Side-chain replacements in a minibinder against an OsmC family protein

The target was an OsmC family protein from Actinomycetes, or possibly one domain of it. Its site was mostly helical, with leucines and alanines set among lysines and arginines.

Target sequence: MSVESSMRSVHLVRTGPQEYRAENPRGGVIAFGEGQNTDFTPVELLLVALGGCNALTLEALTKRAEPTRFDIAVEGQKRERPGGGTTLDDLVVTIDITFPHDEDGRAMAERVPSAMEKSHQLCTVSQTIESASPVRVVQVRTSQE

Starting minibinder, 74 residues: YNYSSEELFDYIMDEFKEVFGDNYEKYFKEFLRENGFKDEKEFREALKDKDEVDALFDFVNFAKSSGGAKRFDL

The predicted pose of the binder on its target:
């Protein structure tokens, strides 16, 4: 077991004023900015990560049936911090899921409340937020052009 | 209708095969050890009294921490 196999990473590059592109190790690409136009913001990407993690985990706990509708809303309240800046409080993931009208679908629908609670427990993003994991922001020596 | 314990076991083995591929038996043995089961027979007996969601919780929890899984990087 190595630290590298457990590491998760992305690389971001500035593509222009207030415009960024992020890449993952598999070649995936997303773009984001300050929320002008239609771009996602960092806060919105956090909400997407939170909702997606919970939804994918719930899907794993209810695979006996395919949902006919599976919609997720994620919300948080921006609040000012003492000493400056803001935080995102009162995070809520709301799941609207339906299953087929057959025996497997009914069984999965009945399990949703328990499965949603378990999904939150298993979700890395949820648990990272709940644990208040520390963040280090470090500077690497810059080279001159 | 709920799965019988035998159906639940087969479901979980299918998940092991999907997530870990041809090496799934190695990871199933690791799962047994980590969850306190002596062997497959003991695991099958435990499933008779286990809720399906709880059993899948144990599997997903194992898969997330295993270096061999190609899914559940959640």
């Amino acid at each position: 077991m190595s630290v590298e196999s457990s590491m998760r990473s992305v690389h971001l590059v500035r593509t222009g004023p207030q415009e960024y592109r992020a890449e993952n190790p598999r070649g995936g690409v997303i773009a984001f900015g300050e929320g002008q136009n239609t771009d996602f913001t960092p806060v919105e990407l956090l909400l997407v990560a939170l909702g997606g993690c919970n939804a994918l985990t719930l899907e794993a706990l209810t695979k006996r049936a395919e949902p006919t509708r599976f919609d997720i809303a994620v919300e948080g309240q921006k609040r000012e911090r003492p000493g400056g800046g803001t935080t995102l409080d009162d995070l809520v993931v709301t799941i609207d899921i339906t299953f087929p009208h057959d025996e497997d679908g009914r069984a999965m629908a009945e399990r949703v409340p328990s499965a949603m609670e378990k999904s939150h427990q298993l979700c890395t993003v949820s648990q990272t937020i709940e644990s208040a994991s520390p963040v280090r922001v470090v500077q690497v020596r810059t080279s001159q052009e | 209708y709920n799965y019988s314990s035998e159906e639940l076991f087969d479901y979980i083995m299918d998940e092991f095969k999907e997530v870990f591929g041809d090496n799934y038996e190695k990871y199933f043995k690791e799962f047994l050890r980590e969850n306190g089961f002596k062997d497959e027979k003991e695991f099958r007996e435990a499933l008779k009294d286990k809720d399906e969601v709880d059993a899948l919780f144990d599997f997903v929890n194992f898969a997330k921490s295993s270096g061999g899984a190609k899914r559940f990087d959640l």

Every structure here was predicted, and every verdict on binding was computed from those structures rather than measured.

At the start, binder helix 1 faced target K63, while helix 4 ran past target L61, K118 and L122. The binder's N-terminal loop met target R64, and its C-terminal tail reached target R8 and T124. Each design made two replacements in the best binder so far, called the template, and was compared with it.

Y11->E + K64->L weakened the modelled interaction. Binder Y11 had rested against target K63 and hydrogen-bonded to the backbone of target R64, while binder K64 had bonded to target T124 and the L122 backbone. Leucine cannot donate such side-chain bonds, a plausible cost, but the design could not be placed reliably on the target.

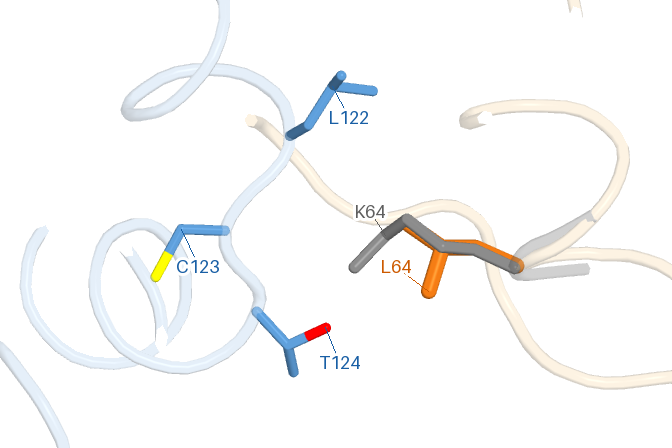
K64->L laid onto the template's pose, with the old side chain gray, the new one orange, and target L122, C123 and T124 blue. Only one of the repeated predictions is pictured each time, with dashes for its possible hydrogen bonds; the text follows the consensus of the predictions, so the two can differ.

With E15->Y + F57->Y, the modelled interaction became much stronger. In helix 1, Y15 gave up a salt bridge to target K63 but still lay against that lysine, and it gained a hydrogen bond to the backbone of target A60. In helix 4, Y57 covered target K118 and L122 as phenylalanine had. A ring may suit the lysine's hydrocarbon stem, although neither replacement was tested alone. This design became the template.

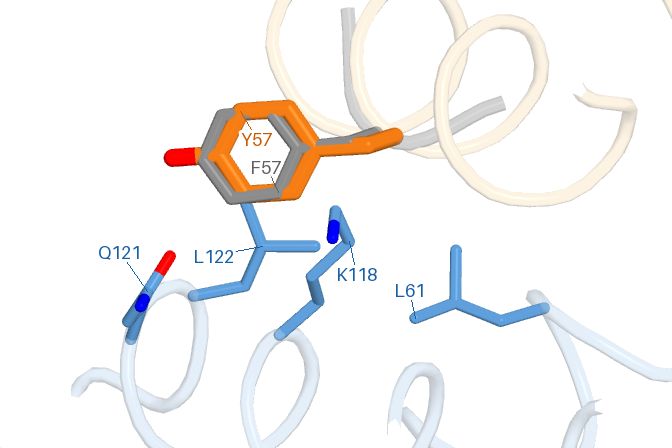
F57->Y beside target L61, K118, Q121 and L122.

Y3->L + L56->Y strengthened the modelled interaction, and both were carried forward. Binder L3 kept the loop's contact with target R64. In helix 4, Y56 reached target K63 as well as L61, where leucine had touched only L61. That wider reach may have outweighed the loss of the hydrogen bond from binder Y11 to the target backbone.

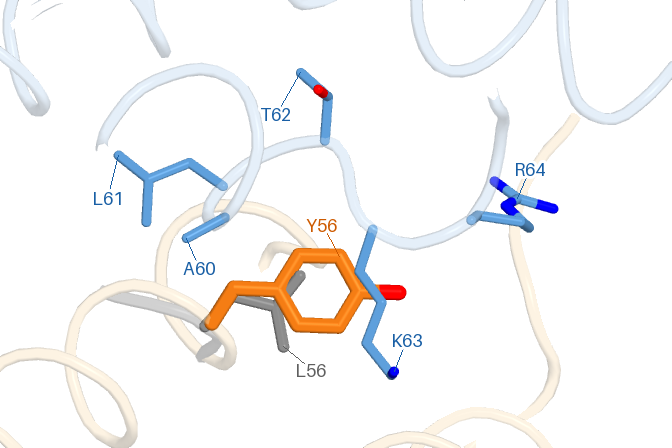
L56->Y with the target stretch from A60 to R64.

After Y56->Q + Y57->D, the modelled interaction was much weaker, and no dependable binding arrangement emerged. The two rings had spanned target L61, K63, K118 and L122. Smaller, polar side chains were presumably poor partners for those leucines and lysine stems.

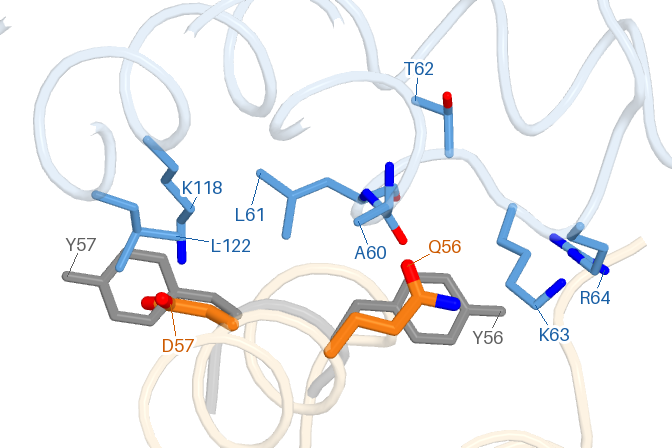
Y56->Q + Y57->D with target A60 to R64, K118 and L122.

V53->D + Y57->F gave a weaker modelled interaction. In helix 4, V53 had touched target R111 and A115, whereas aspartate formed salt bridges to target R111 and K118 and a hydrogen bond to S114. Binder F57 kept the tyrosine's partners, but binder N2 lost its bond to target R111. The new ion pairs may not have repaid the cost of stripping water from a carboxylate, or the missing hydroxyl may have mattered.

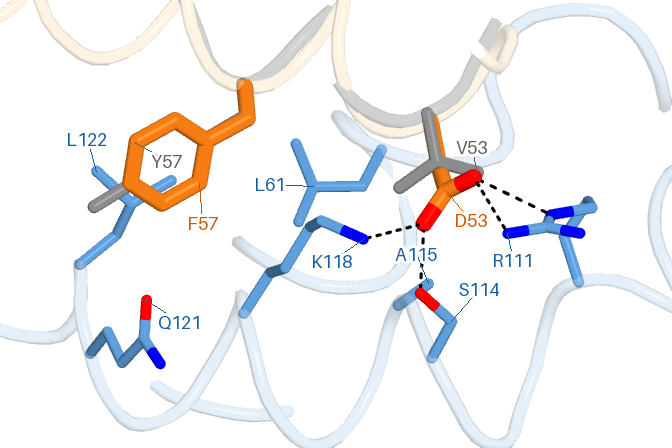
V53->D + Y57->F among target residues including R111, S114, A115, K118 and L122.

Y1->S + Y15->F made the modelled interaction stronger and supplied the next template. Binder S1 kept a backbone hydrogen bond to target R64 and added contact with target E103. Binder F15 lay against target A60 and K63 without the tyrosine's hydrogen bond, suggesting that the ring was the useful part. Binder K64 also settled against target L122.

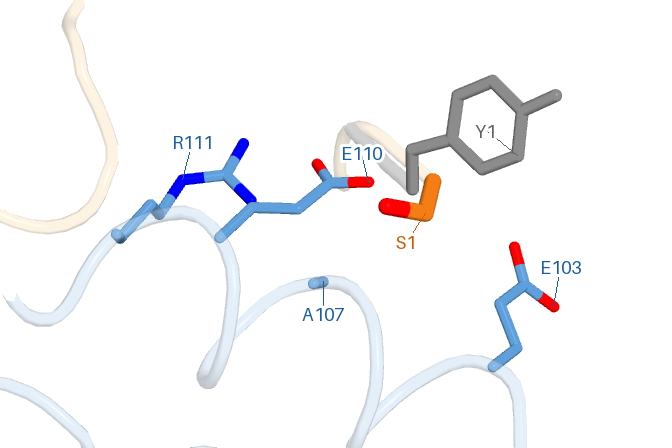
Y1->S near target E103, A107, E110 and R111.

With F15->Y + Y56->V, the modelled interaction weakened. Binder Y15 regained its bond to the target A60 backbone, but V56 reached only target L61. Binder Y11 traded its packing against target K63 for a bond to the R64 backbone. Poorer coverage of that lysine was a likely cost.

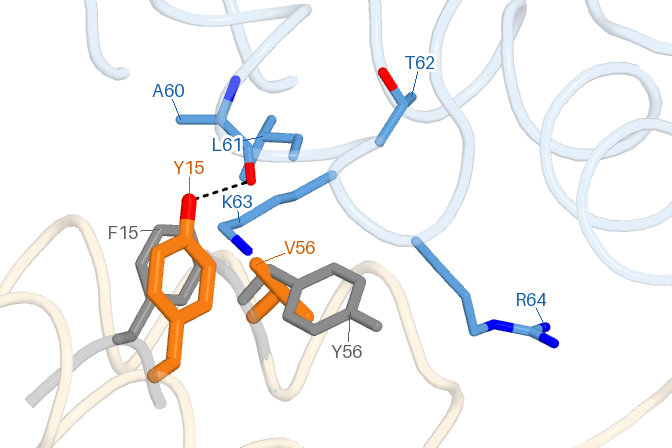
F15->Y + Y56->V around target A60 to R64.

L3->Y + V60->K left the modelled interaction much weaker, with no trustworthy placement of the binder. Binder L3 had touched target R64, and V60, in helix 4, target L122. Since earlier templates had accommodated Y3, suspicion fell mainly on the long, charged lysine introduced opposite a leucine.

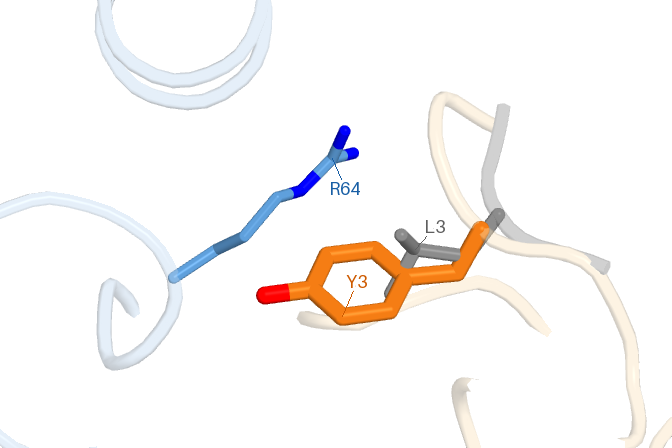
L3->Y laid onto the template's pose beside target R64.

E18->D + F72->H greatly weakened the modelled interaction. The shorter acid in helix 1 lost the salt bridge to target K63. In the tail, F72 had rested on target A60, while histidine only grazed target R8. The binder shifted, separating its Y11 from target K63 and breaking the main-chain bond between its L74 and target T124. One or both original residues probably helped hold it in register.

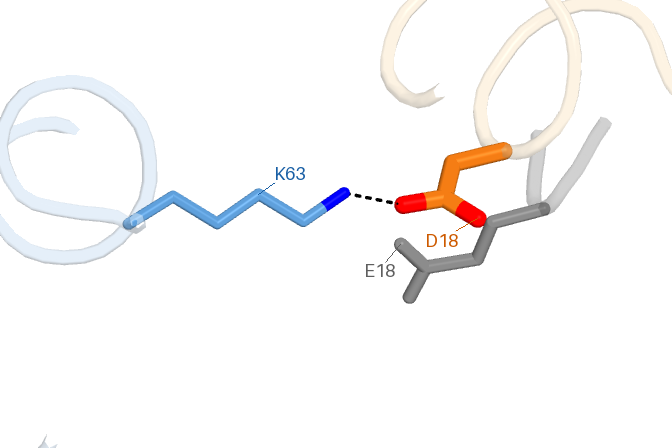
E18->D with target K63.

Under D14->E + F15->E, the modelled interaction grew weaker. Binder D14 had formed a salt bridge with target K63, but E14 made no lasting contact. Binder E15 took up a bridge to that lysine while losing the ring's contact with target A60. Charge pairing at position 15 again seemed less useful than aromatic packing.

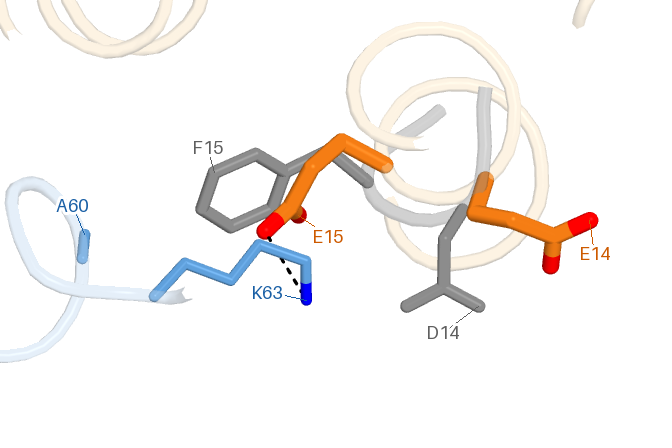
D14->E + F15->E facing target A60 and K63.

N2->I + S65->M left the modelled interaction about the same, and the template was kept. Isoleucine only brushed target R111, to which binder N2 had hydrogen-bonded. In helix 4, M65 reached target M1, where serine had lacked a steady partner. The effects may have been minor or may have cancelled.

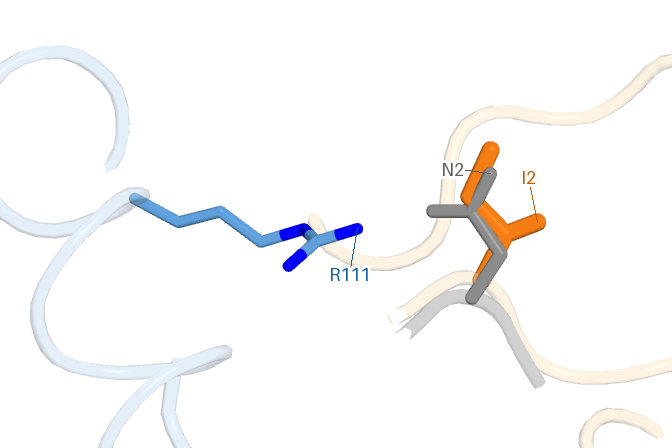
N2->I next to target R111.

D14->Y + Y56->W produced a weaker modelled interaction. Binder W56 still touched target L61 and K63, but Y14 found no stable partner. The salt bridges from binder positions 14 and 18 to target K63 both disappeared, and binder F15 left target A60. The lost acid, the bulkier ring, or both may have unsettled this cluster.

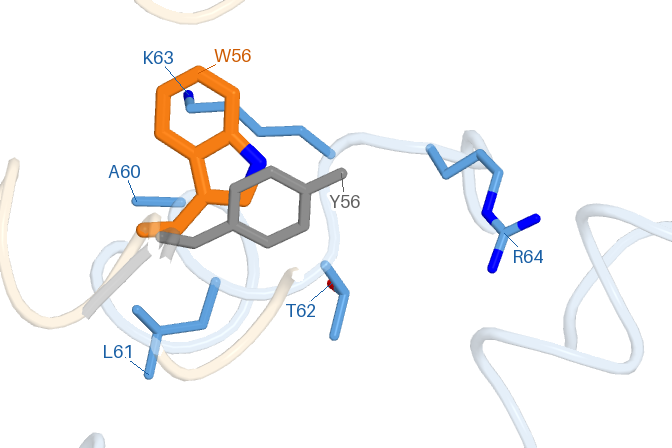
Y56->W alongside target A60 to R64.

With L3->Y + E52->R, the modelled interaction was far weaker, and the binder's position became uncertain. E52, in helix 4, had formed a salt bridge with target R64, which binder L3 also touched. Reversing the charge would set arginine against arginine, a likelier cause than the previously tolerated Y3.

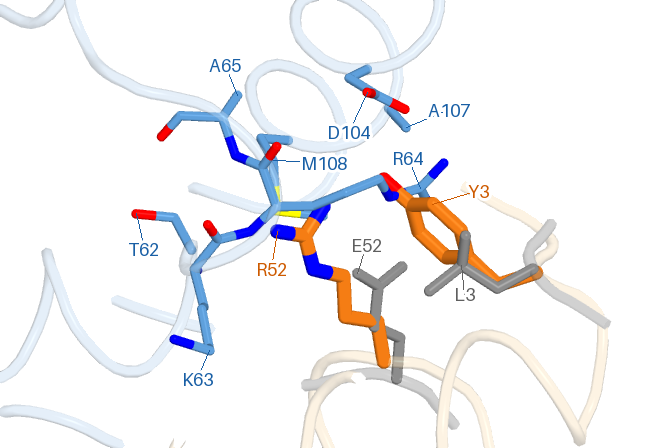
L3->Y + E52->R laid onto the template's pose near target T62 to A65, D104, A107 and M108.

G67->E + L74->Y weakened the modelled interaction. Unlike glycine, E67 in the binder's tail engaged the target, hydrogen-bonding to its S2 and S5. Binder Y74 extended the leucine's contact with target L56 to target C53 and T57, and kept the main-chain pairing with target T124 while losing another bond to that residue. These mostly richer contacts did not readily explain the result.

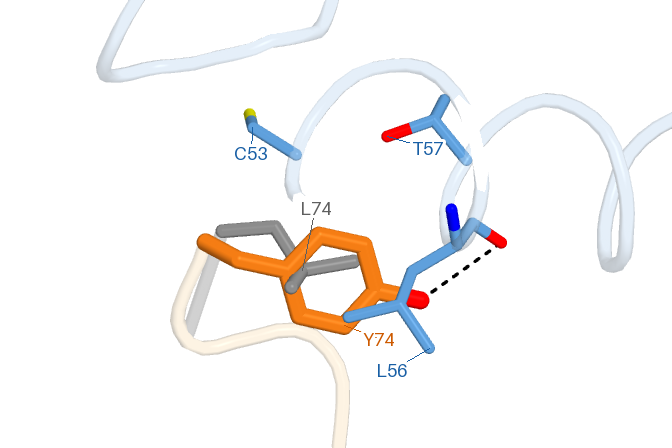
L74->Y with target C53, L56 and T57.

Y56->T + Y57->F made the modelled interaction much weaker. Binder T56 kept target L61 but lost target K63, from which binder Y11 also withdrew. Binder F57 retained target K118 and L122 and added Q121. The pattern resembled that with V56, again suggesting poor coverage of target K63, though the missing hydroxyl at binder position 57 may have contributed.

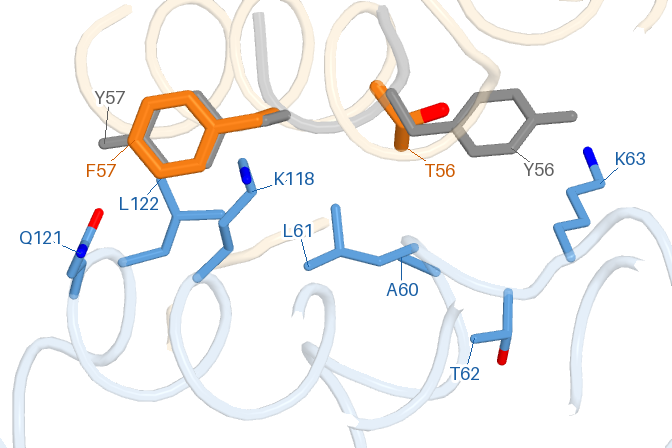
Y56->T + Y57->F with target A60 to K63, K118, Q121 and L122.

After Y56->L + L74->F, the modelled interaction weakened sharply. Leucine at binder position 56 touched target L61 but fell short of K63, so hydrophobicity alone appeared insufficient there. Binder F74, like Y74, gained target C53 and T57 while giving up a hydrogen bond to target T124, hinting that a ring seated the terminus less well.

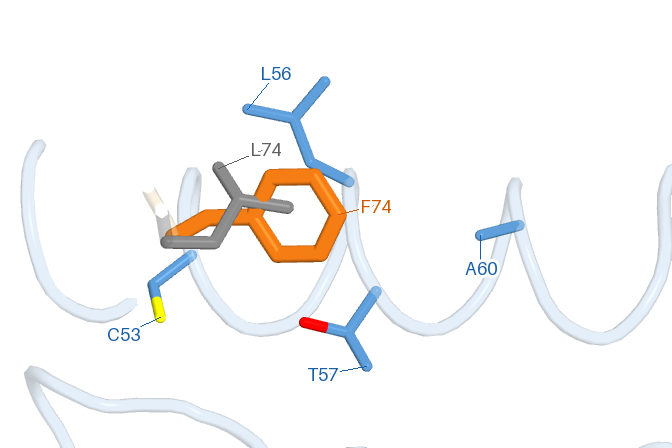
L74->F beside target C53, L56, T57 and A60.

S1->K + F15->Q resulted in a much weaker modelled interaction. Binder K1 bonded through its backbone to target R64 and E103 but lost the serine's packing against E103. Binder Q15 touched target K63 and no longer A60. As with E15, losing the ring was a plausible cause, although the lysine's share could not be separated.

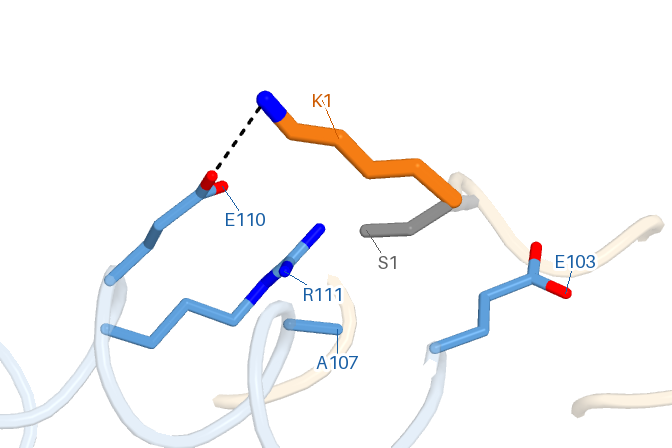
S1->K near target E103, A107, E110 and R111.

The best design overall was the sixth, which differed from the start by Y1->S + Y3->L + E15->F + L56->Y + F57->Y. Its interface was confidently predicted, and its modelled interaction was much stronger than that of the starting binder.

Final sequence: SNLSSEELFDYIMDFFKEVFGDNYEKYFKEFLRENGFKDEKEFREALKDKDEVDAYYDFVNFAKSSGGAKRFDL

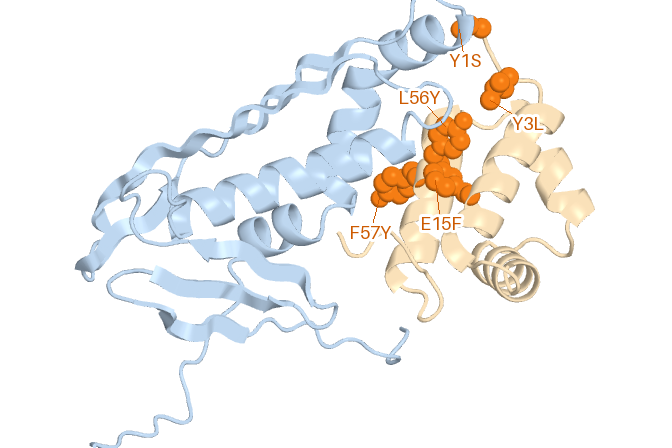
The whole final complex, with the target pale blue, the binder pale orange, and side chains that differ from the start as orange spheres.

The predictions favored a binder that surrounded target K63 with rings and acids: Y11, F15 and Y56 for packing, and D14 and E18 for salt bridges. Along helix 4, they favored E52 opposite target R64, a small nonpolar V53 by target A115, Y57 across target K118 and L122, V60 against target L122, and K64 as a hydrogen-bond donor near target T124. At the binder's ends, the preferred combination was S1 and L3 by target R64, F72 on target A60, and L74 pairing its backbone with target T124.

Because replacements came in pairs, these individual preferences remained inferences. The predictions disfavored designs with a charge at binder position 53 or 60, a positive residue at 52, a nonaromatic polar residue at 15 or 57, a ring at 74, or any tested substitute for Y56. Despite the site's many basic residues, they tended to favor well-fitted aromatic packing over additional salt bridges.